The target is the phosphatase NudJ from Thiotrichaceae.

Target sequence: MVWKPRVVVASVIEQAGRFLLVEEIINGVQVINQPAGHLEYGESLIEAVKRETLEETGYRFEPTALLGVLMLNSDDPERVYLRFTFTGQLLEKVANYQTDSDIIATHWLTPAEILAHPRLSPRSDLVFQAIHLYQSGQRLPLDSLVFTR

Starting minibinder sequence: GDAEVAELIAEALAELAEDFVDLAEAVKRDPNATVPAYLRGAEARSRLLRKIREAQGGRRATDEQRRRFKVAIREQLARVLGLYPLVERLRRS

Modelled complex:
């Protein structure tokens, strides 16, 4: 039996000091996170982050850099995440796109608004850790991510 | 409801307020300073959880205690960083 982490992708998208976040309800709590989701069988990490950003926000997304690979450890081996975190540019919003039904809304928020929000809570510390990487200026080249079909 | 746990929480909140006095001015000048401030609060939460475990003979904080600490730390950060007017504005929108 081989243990495996959950491999996820996420997009950090910033415009004019505001970050694009998606809202869901998890265990009765209204949480916000970067657009994010699991890597699926048969797709590259680049394909996954484009798909998740589209599914959760309705925008096509062009990744330009990997910000980093963030690992969320846990006492529960089923809740260890390996998160490939990208930045890039939004392209067009797809007209009449039906976003994932779990997504209640999208928000453009400053870090102060995320911290101070009376209703919305960061899903985990990864929300701010990803923004921190973005603000540090760290940019890793996408061609470090090789996918062989 | 352990009085020792309540004392540890109060100490952590006081330390956070003391350590971040000057950071409120930094956030006024540069809202991006909020990000490292949040992350320092996460570290403070981790230290508090360790102290509570030690005080409880190695037993971990309960789910209720952990939830209360998250709320308390986040509220203290908002207060120390001078973000209460923003909290009020967000409540009205």
């Amino acid at each position: 039996m081989v243990w495996k982490p959950r491999v996820v992708v996420a997009s950090v998208i910033e415009q004019a000091g505001r970050f694009l976040l998606v809202e869901e309800i998890i265990n009765g709590v209204q949480v916000i996170n970067q657009p994010a989701g699991h890597l699926e069988y048969g797709e590259s990490l680049i394909e996954a982050v484009k798909r998740e950003t589209l599914e959760e926000t309705g925008y096509r997304f062009e990744p330009t850099a990997l910000l980093g690979v963030l690992m969320l450890n846990s006492d529960d081996p089923e809740r260890v995440y390996l998160r490939f975190t990208f930045t890039g540019q939004l392209l067009e919003k797809v007209a009449n796109y039906q976003t994932d039904s779990d997504i209640i809304a999208t928000h453009w928020l400053t870090p102060a608004e995320i911290l101070a929000h009376p209703r919305l809570s960061p899903r985990s510390d990864l929300v701010f850790q990803a923004i921190h990487l973005y603000q540090s200026g760290q940019r890793l080249p996408l061609d470090s991510l090789v996918f062989t079909r | 409801g352990d009085a020792e746990v309540a004392e540890l929480i109060a100490e952590a909140l006081a330390e956070l307020a003391e350590d971040f006095v000057d950071l409120a001015e930094a956030v006024k000048r540069d809202p991006n300073a909020t990000v490292p401030a949040y992350l320092r609060g996460a570290e403070a939460r981790s230290r508090l959880l360790r102290k509570i475990r030690e005080a409880q003979g190695g037993r971990r904080a309960t789910d209720e205690q952990r939830r209360r600490f998250k709320v308390a730390i986040r509220e203290q950060l908002a207060r120390v960083l001078g973000l209460y007017p923003l909290v009020e504005r967000l409540r009205r929108s």

All structures and binding outcomes here are inferred by computation rather than measured.

Does swapping the binder's Thr34→Val help or hurt binding to the target?

Prediction: It helps, and this design becomes the incumbent, the best so far and the basis for subsequent swaps. In helix 2, both threonine and valine rest against the target's Pro111, Ala112 and Leu115. Valine keeps the branched shape but replaces a hydroxyl with a methyl group, which probably suits this nonpolar patch better.

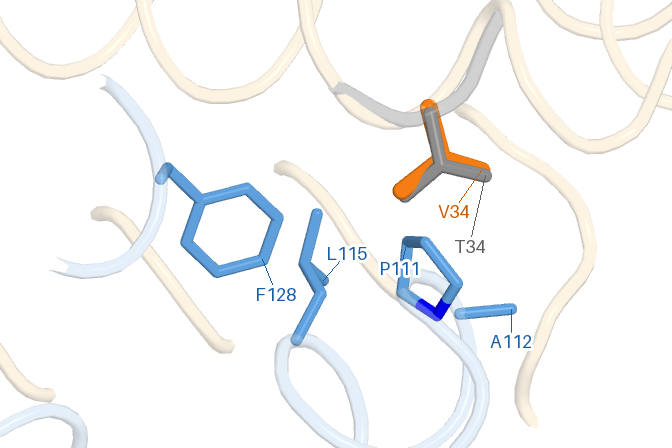
Thr34→Val, with the old side chain in gray, the new one in orange, and the target's Pro111, Ala112, Leu115 and Phe128 in blue. Each close-up shows one of several predicted models, with close polar atoms joined by dashes; the text counts only contacts that most of the models share.

Does a design with Pro36→Glu and Arg74→Val bind better or worse than the incumbent?

Prediction: Worse; binding drops, and neither swap is kept. Position 36 in helix 2 has no lasting target contact before or after. In helix 3, Arg74 hydrogen-bonds to the target's Ser121 and the backbone of Ile114, Leu115, His117 and Leu120, whereas valine only touches Leu115. Losing those bonds could be costly, but so could replacing a rigid proline, and this design cannot separate the effects.

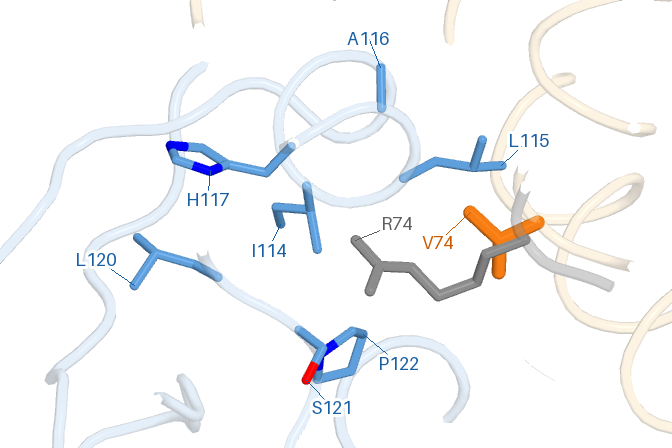
Arg74→Val beside the target's Ile114, Leu115, His117, Leu120 and Ser121.

Would you expect Glu7→Arg together with Ala78→Trp to loosen the binder's hold?

Prediction: No, the hold tightens, and both swaps join the incumbent. Position 7 in helix 1 makes no steady target contact either way. In helix 3, Ala78 only grazes the target's Leu115, while tryptophan lies across Leu115, Ala116 and Pro118 and hydrogen-bonds to the Leu115 backbone. Meanwhile, binder Tyr38 loses touch with target Leu115, and binder Arg74 loses its bond to target Ser121. The broad indole ring is a plausible source of the gain, though neither swap is tested alone.

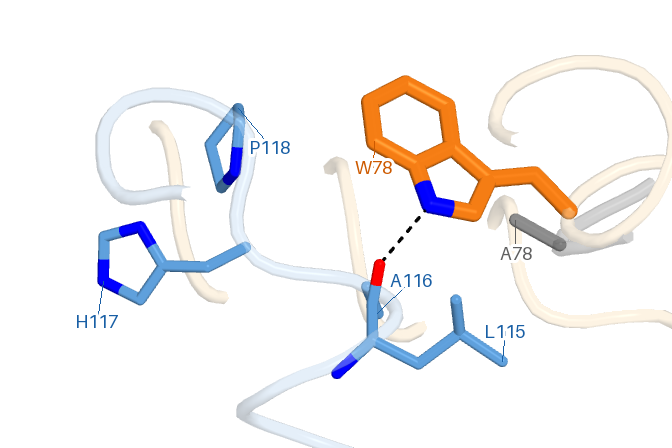
Ala78→Trp with the target's Leu115, Ala116, His117 and Pro118.

Which tag fits the Leu86→Pro design: better, worse or tie?

Prediction: Worse, by a wide margin, so the incumbent stays. Leu86 in helix 4 sits against the target's Ala112, Glu113 and Ala116, and proline keeps none of these contacts. Binder Val34 also parts from target Ala112, and binder Arg74 loses some of its bonds to the target backbone. Proline lacks the amide hydrogen that helices rely on, so it may distort helix 4 and unsettle the wider interface.

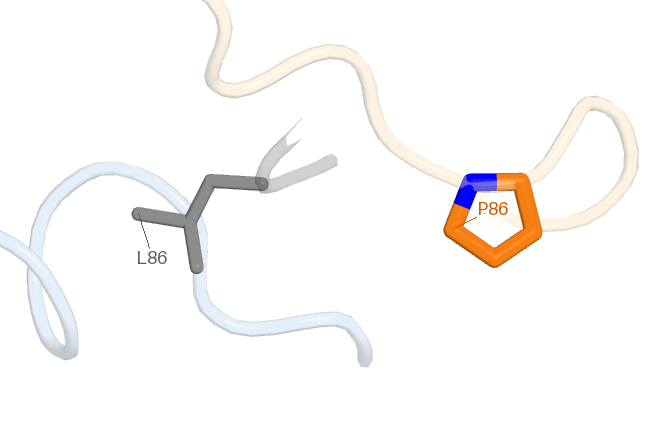
Leu86→Pro, with the old binder laid onto the new pose and no target residue near enough to draw.

Does Glu4→Leu hurt or help binding?

Prediction: Neither, and the swap is not kept. Neither side chain at this helix 1 position has a steady contact with the target, which may be why the change matters so little. A salt bridge appears elsewhere, between binder Arg66 and target Asp75, without an evident benefit.

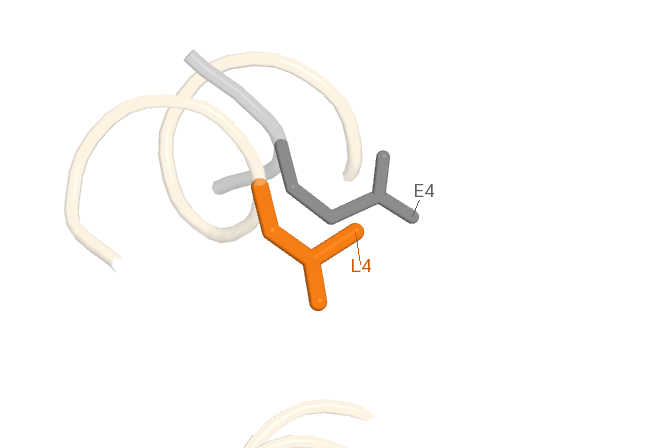
Glu4→Leu, with no target residue close enough to show.

Suppose you are considering ordering the Val35→Thr design. Does it bind better or worse than the incumbent?

Prediction: Neither; it is about the same, and Val35 stays. This helix 2 valine nestles among the target's Pro111, Phe128, Ile131, His132 and Gln135. Threonine keeps Phe128 and His132, gives up Pro111 and Ile131, and hydrogen-bonds to Gln135, which binder Asn32 releases. The new polar contact may roughly offset the losses.

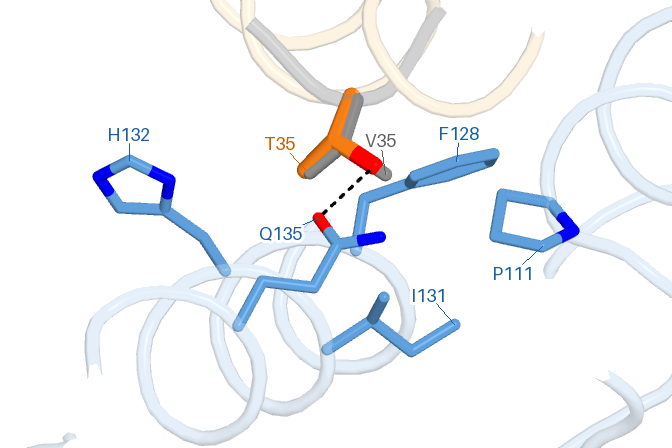
Val35→Thr among the target's Pro111, Phe128, Ile131, His132 and Gln135.

Would Arg74→Val on its own loosen the binder's hold?

Prediction: No, the hold is essentially unchanged, and the incumbent stands. Valine gives up arginine's hydrogen bonds to the target backbone and scarcely reaches target Leu115, so those bonds appear dispensable here. The earlier drop with this swap may have come from Pro36→Glu, or binder Trp78, absent then, may now compensate for the missing arginine.

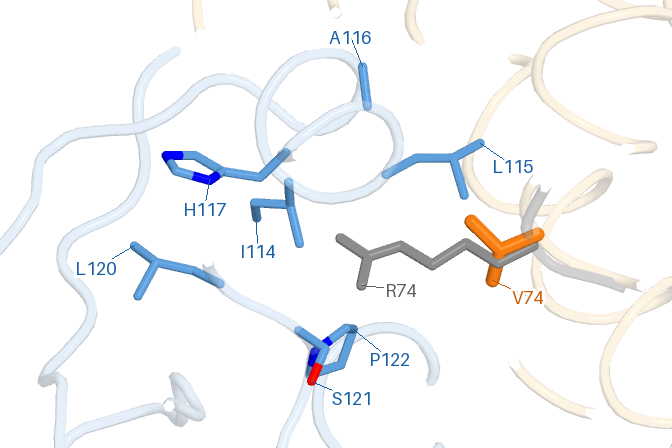
Arg74→Val with the target's Ile114, Leu115, His117, Leu120 and Ser121.

Is the Asn32→Asp design better, worse or a tie?

Prediction: A tie, so Asn32 remains. In helix 2, asparagine both touches and hydrogen-bonds to the target's Gln135. Aspartate, similar in size but negatively charged, stays in contact without the bond, suggesting that this bond contributes little.

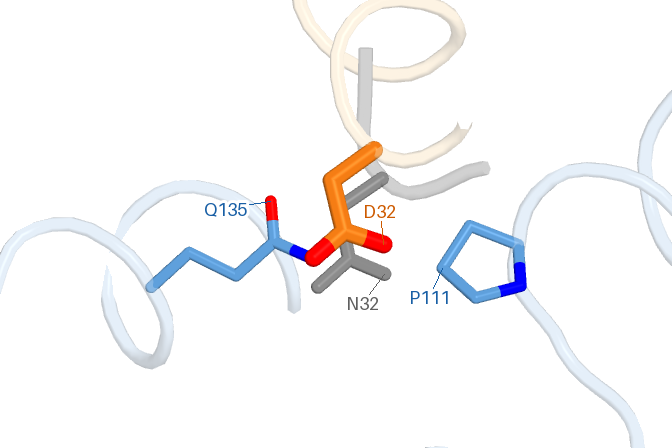
Asn32→Asp near the target's Pro111 and Gln135.

Does Tyr38→Leu help or hurt the binder?

Prediction: It hurts binding badly, and the swap is dropped. Tyr38 in helix 2 lays its ring against the target's Asp125 and Phe128 and hydrogen-bonds to Asp125. Leucine touches Leu115 and Phe128 but loses Asp125 entirely, while binder Val35 comes away from target Phe128 and Ile131. A shorter, nonpolar side chain seems unable to serve both the aromatic and the acidic parts of this site.

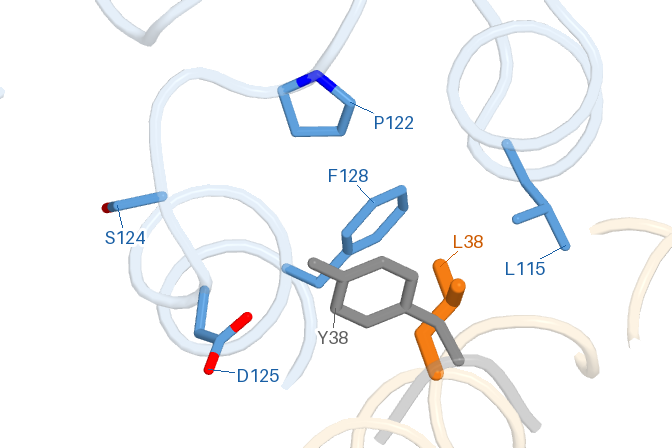
Tyr38→Leu with the target's Leu115, Pro122, Ser124, Asp125 and Phe128.

With Pro31→Ile and Tyr38→Ile together, is binding better or worse than the incumbent's?

Prediction: Far worse; binding falls sharply, and neither helix 2 swap is kept. Pro31 just brushes the target's Ala112, and its replacement has no steady contact. Ile38, like leucine, meets target Leu115 and Phe128 but misses Asp125. Binder Asn32 also loses target Gln135, and binder Val35 loses target Phe128. The resemblance to Tyr38→Leu points toward position 38, although the swap at 31 may contribute.

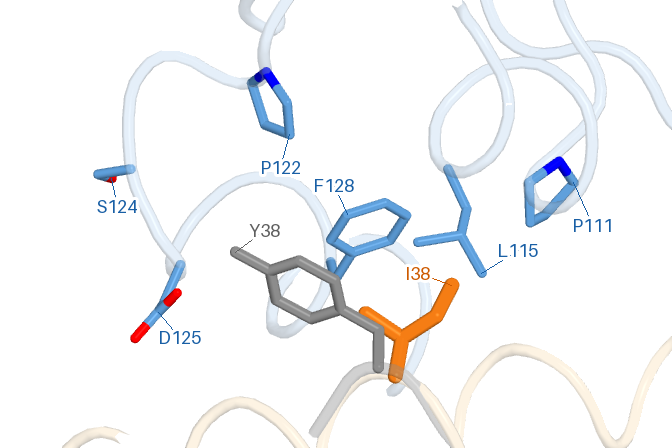
Tyr38→Ile with the target's Pro111, Leu115, Asp125 and Phe128.

Would you expect Tyr38→Phe plus Arg74→Pro to weaken the binder's grip?

Prediction: Yes, it loosens, and the incumbent is retained. Phenylalanine still lies against the target's Asp125 and Phe128 but has no hydroxyl to bond with Asp125. Proline at 74 loses all of arginine's target contacts. Since valine is tolerated at 74, the likelier causes are the missing hydroxyl, proline's strain on helix 3, or both.

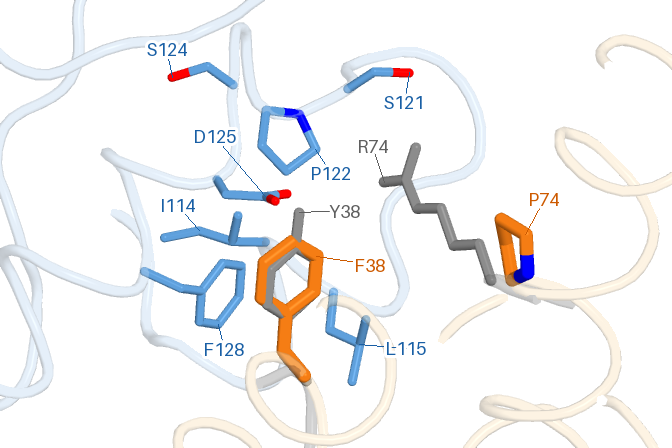
Tyr38→Phe and Arg74→Pro with the target's Ile114, Leu115, Ser121, Asp125 and Phe128.

How would you tag Phe20→Leu: better, worse or tie?

Prediction: Better, and this design becomes the incumbent. Neither residue at this helix 1 position has a steady target contact. Elsewhere, binder Arg74 loses its bonds to the backbone of target Ile114 and Leu115, along with its contact with Ser121. The contacts do not explain the gain; leucine might simply fit better within the binder's own fold.

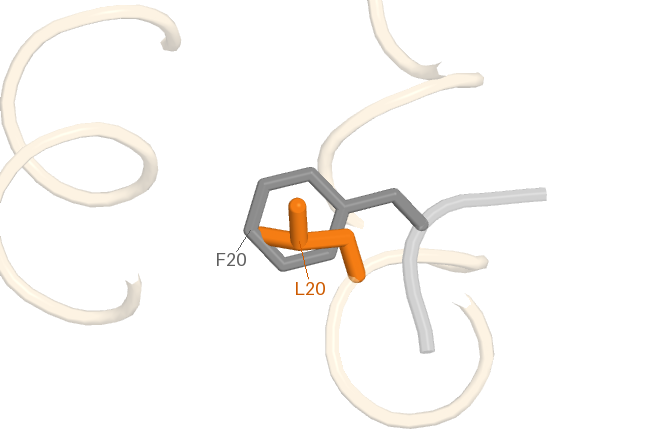
Phe20→Leu, with no target residue within drawing range.

Does Arg91→Glu hurt or help binding?

Prediction: Neither, so Arg91 stays. Both side chains touch the target's Pro118 from helix 4, and binder Leu90 gains a backbone hydrogen bond to target Arg119. Tolerance of a full charge reversal suggests that the sign of the charge matters little here.

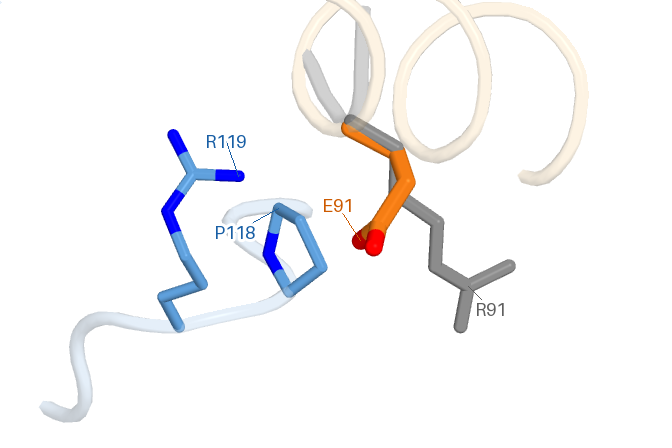
Arg91→Glu beside the target's Pro118 and Arg119.

Does a design carrying Leu39→Arg and Leu90→Val bind better or worse than the incumbent?

Prediction: Worse; binding drops, and both leucines are retained. In helix 2, Leu39 contacts the target's Phe128, Gln129 and His132, while arginine keeps only His132, adding a hydrogen bond to it. In helix 4, Val90 still meets target Glu113, His117 and Pro118 but no longer reaches Ala116. Binder Asn32 and Val35 lose contacts too. Reduced nonpolar contact at either swapped position could account for the drop, and neither can be singled out.

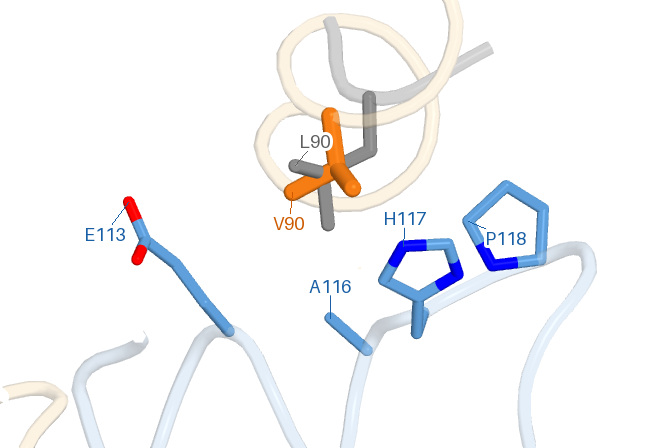
Leu90→Val with the target's Glu113, Ala116, His117 and Pro118.

Is Leu86→Val likely to loosen the binder's hold?

Prediction: No, the hold is about the same, and the incumbent keeps Leu86. Valine gives up the target's Ala112 but stays against Glu113 and Ala116. A smaller nonpolar side chain apparently suffices, which supports the idea that proline's large penalty here comes from disturbing the helix.

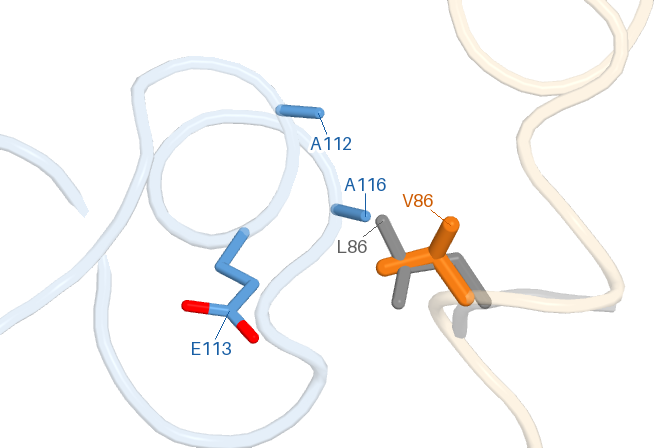
Leu86→Val with the target's Ala112, Glu113 and Ala116.

Better, worse or tie: where does Tyr38→Met fall?

Prediction: Worse, so Tyr38 stays. Methionine reaches the target's Ile114, Leu115 and Phe128 but neither touches nor bonds to Asp125. Its flexible chain may fit more easily than leucine, which carries a larger predicted penalty, yet the added nonpolar contact does not seem to replace tyrosine's ring and hydroxyl.

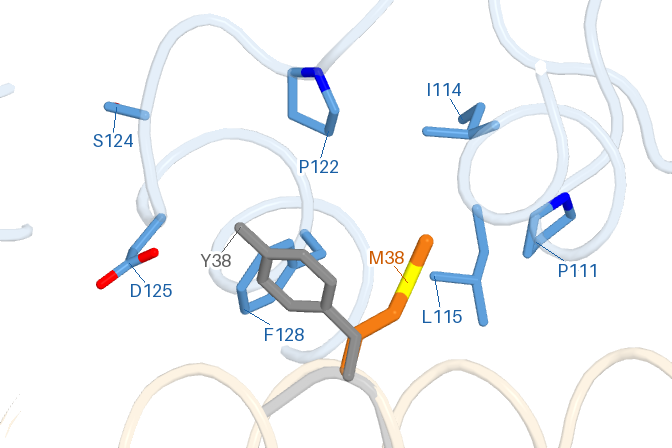
Tyr38→Met with the target's Ile114, Leu115, Asp125 and Phe128.

Does Val87→Glu help or hurt binding?

Prediction: It hurts, and the swap is set aside. Val87 in helix 4 rests on the target's Ala116, while glutamate finds no steady partner. Binder Leu86 and Leu90 both lose target Glu113, and Leu90 also loses His117, although binder Arg74 regains bonds to the target backbone. A charged group probably suits the small nonpolar surface of Ala116 poorly and shifts this part of helix 4.

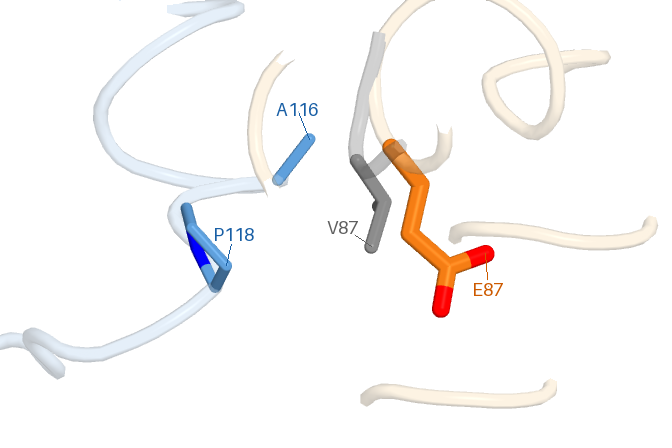
Val87→Glu near the target's Ala116 and Pro118.

The best design overall carries Glu7→Arg, Phe20→Leu, Thr34→Val and Ala78→Trp. It is predicted to bind far better than the starting design, and its interface is modelled with confidence.

Final sequence: GDAEVARLIAEALAELAEDLVDLAEAVKRDPNAVVPAYLRGAEARSRLLRKIREAQGGRRATDEQRRRFKVAIREQLWRVLGLYPLVERLRRS

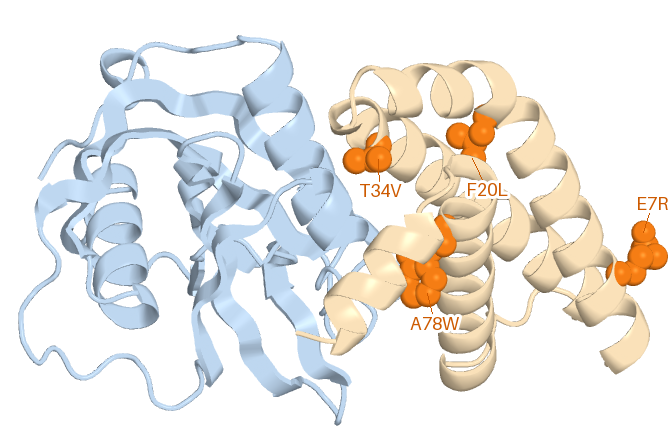
The whole final complex, with the target in pale blue, the binder in pale orange, and side chains that differ from the start as orange spheres.

Against this target, the predictions favor a largely nonpolar binding face with a well-placed hydrogen bond to the target's Asp125. On binder helix 2, they favor tyrosine at 38, which supplies that bond while lying against target Phe128. Valine is preferred to threonine at 34, facing target Pro111, Ala112 and Leu115, whereas position 35 accepts either. Leucine at 39, beside target Phe128 and His132, is the safer choice, though its replacement is tested only in a pair.

On helices 3 and 4, the predictions favor covering the target from Ala112 to Pro118 with tryptophan at 78, leucine or valine at 86, valine at 87 and leucine at 90. The evidence for 78 and 90 also comes from paired swaps. Away from the interface, leucine is favored over phenylalanine at 20. The binder's Asn32, Arg74 and Arg91 each tolerate a replacement, at least with Trp78 present, so a modelled contact is not always an important one.

The changes to avoid, by these predictions, are an aliphatic side chain in place of Tyr38, proline within the helix at 86, and a negative charge at 87.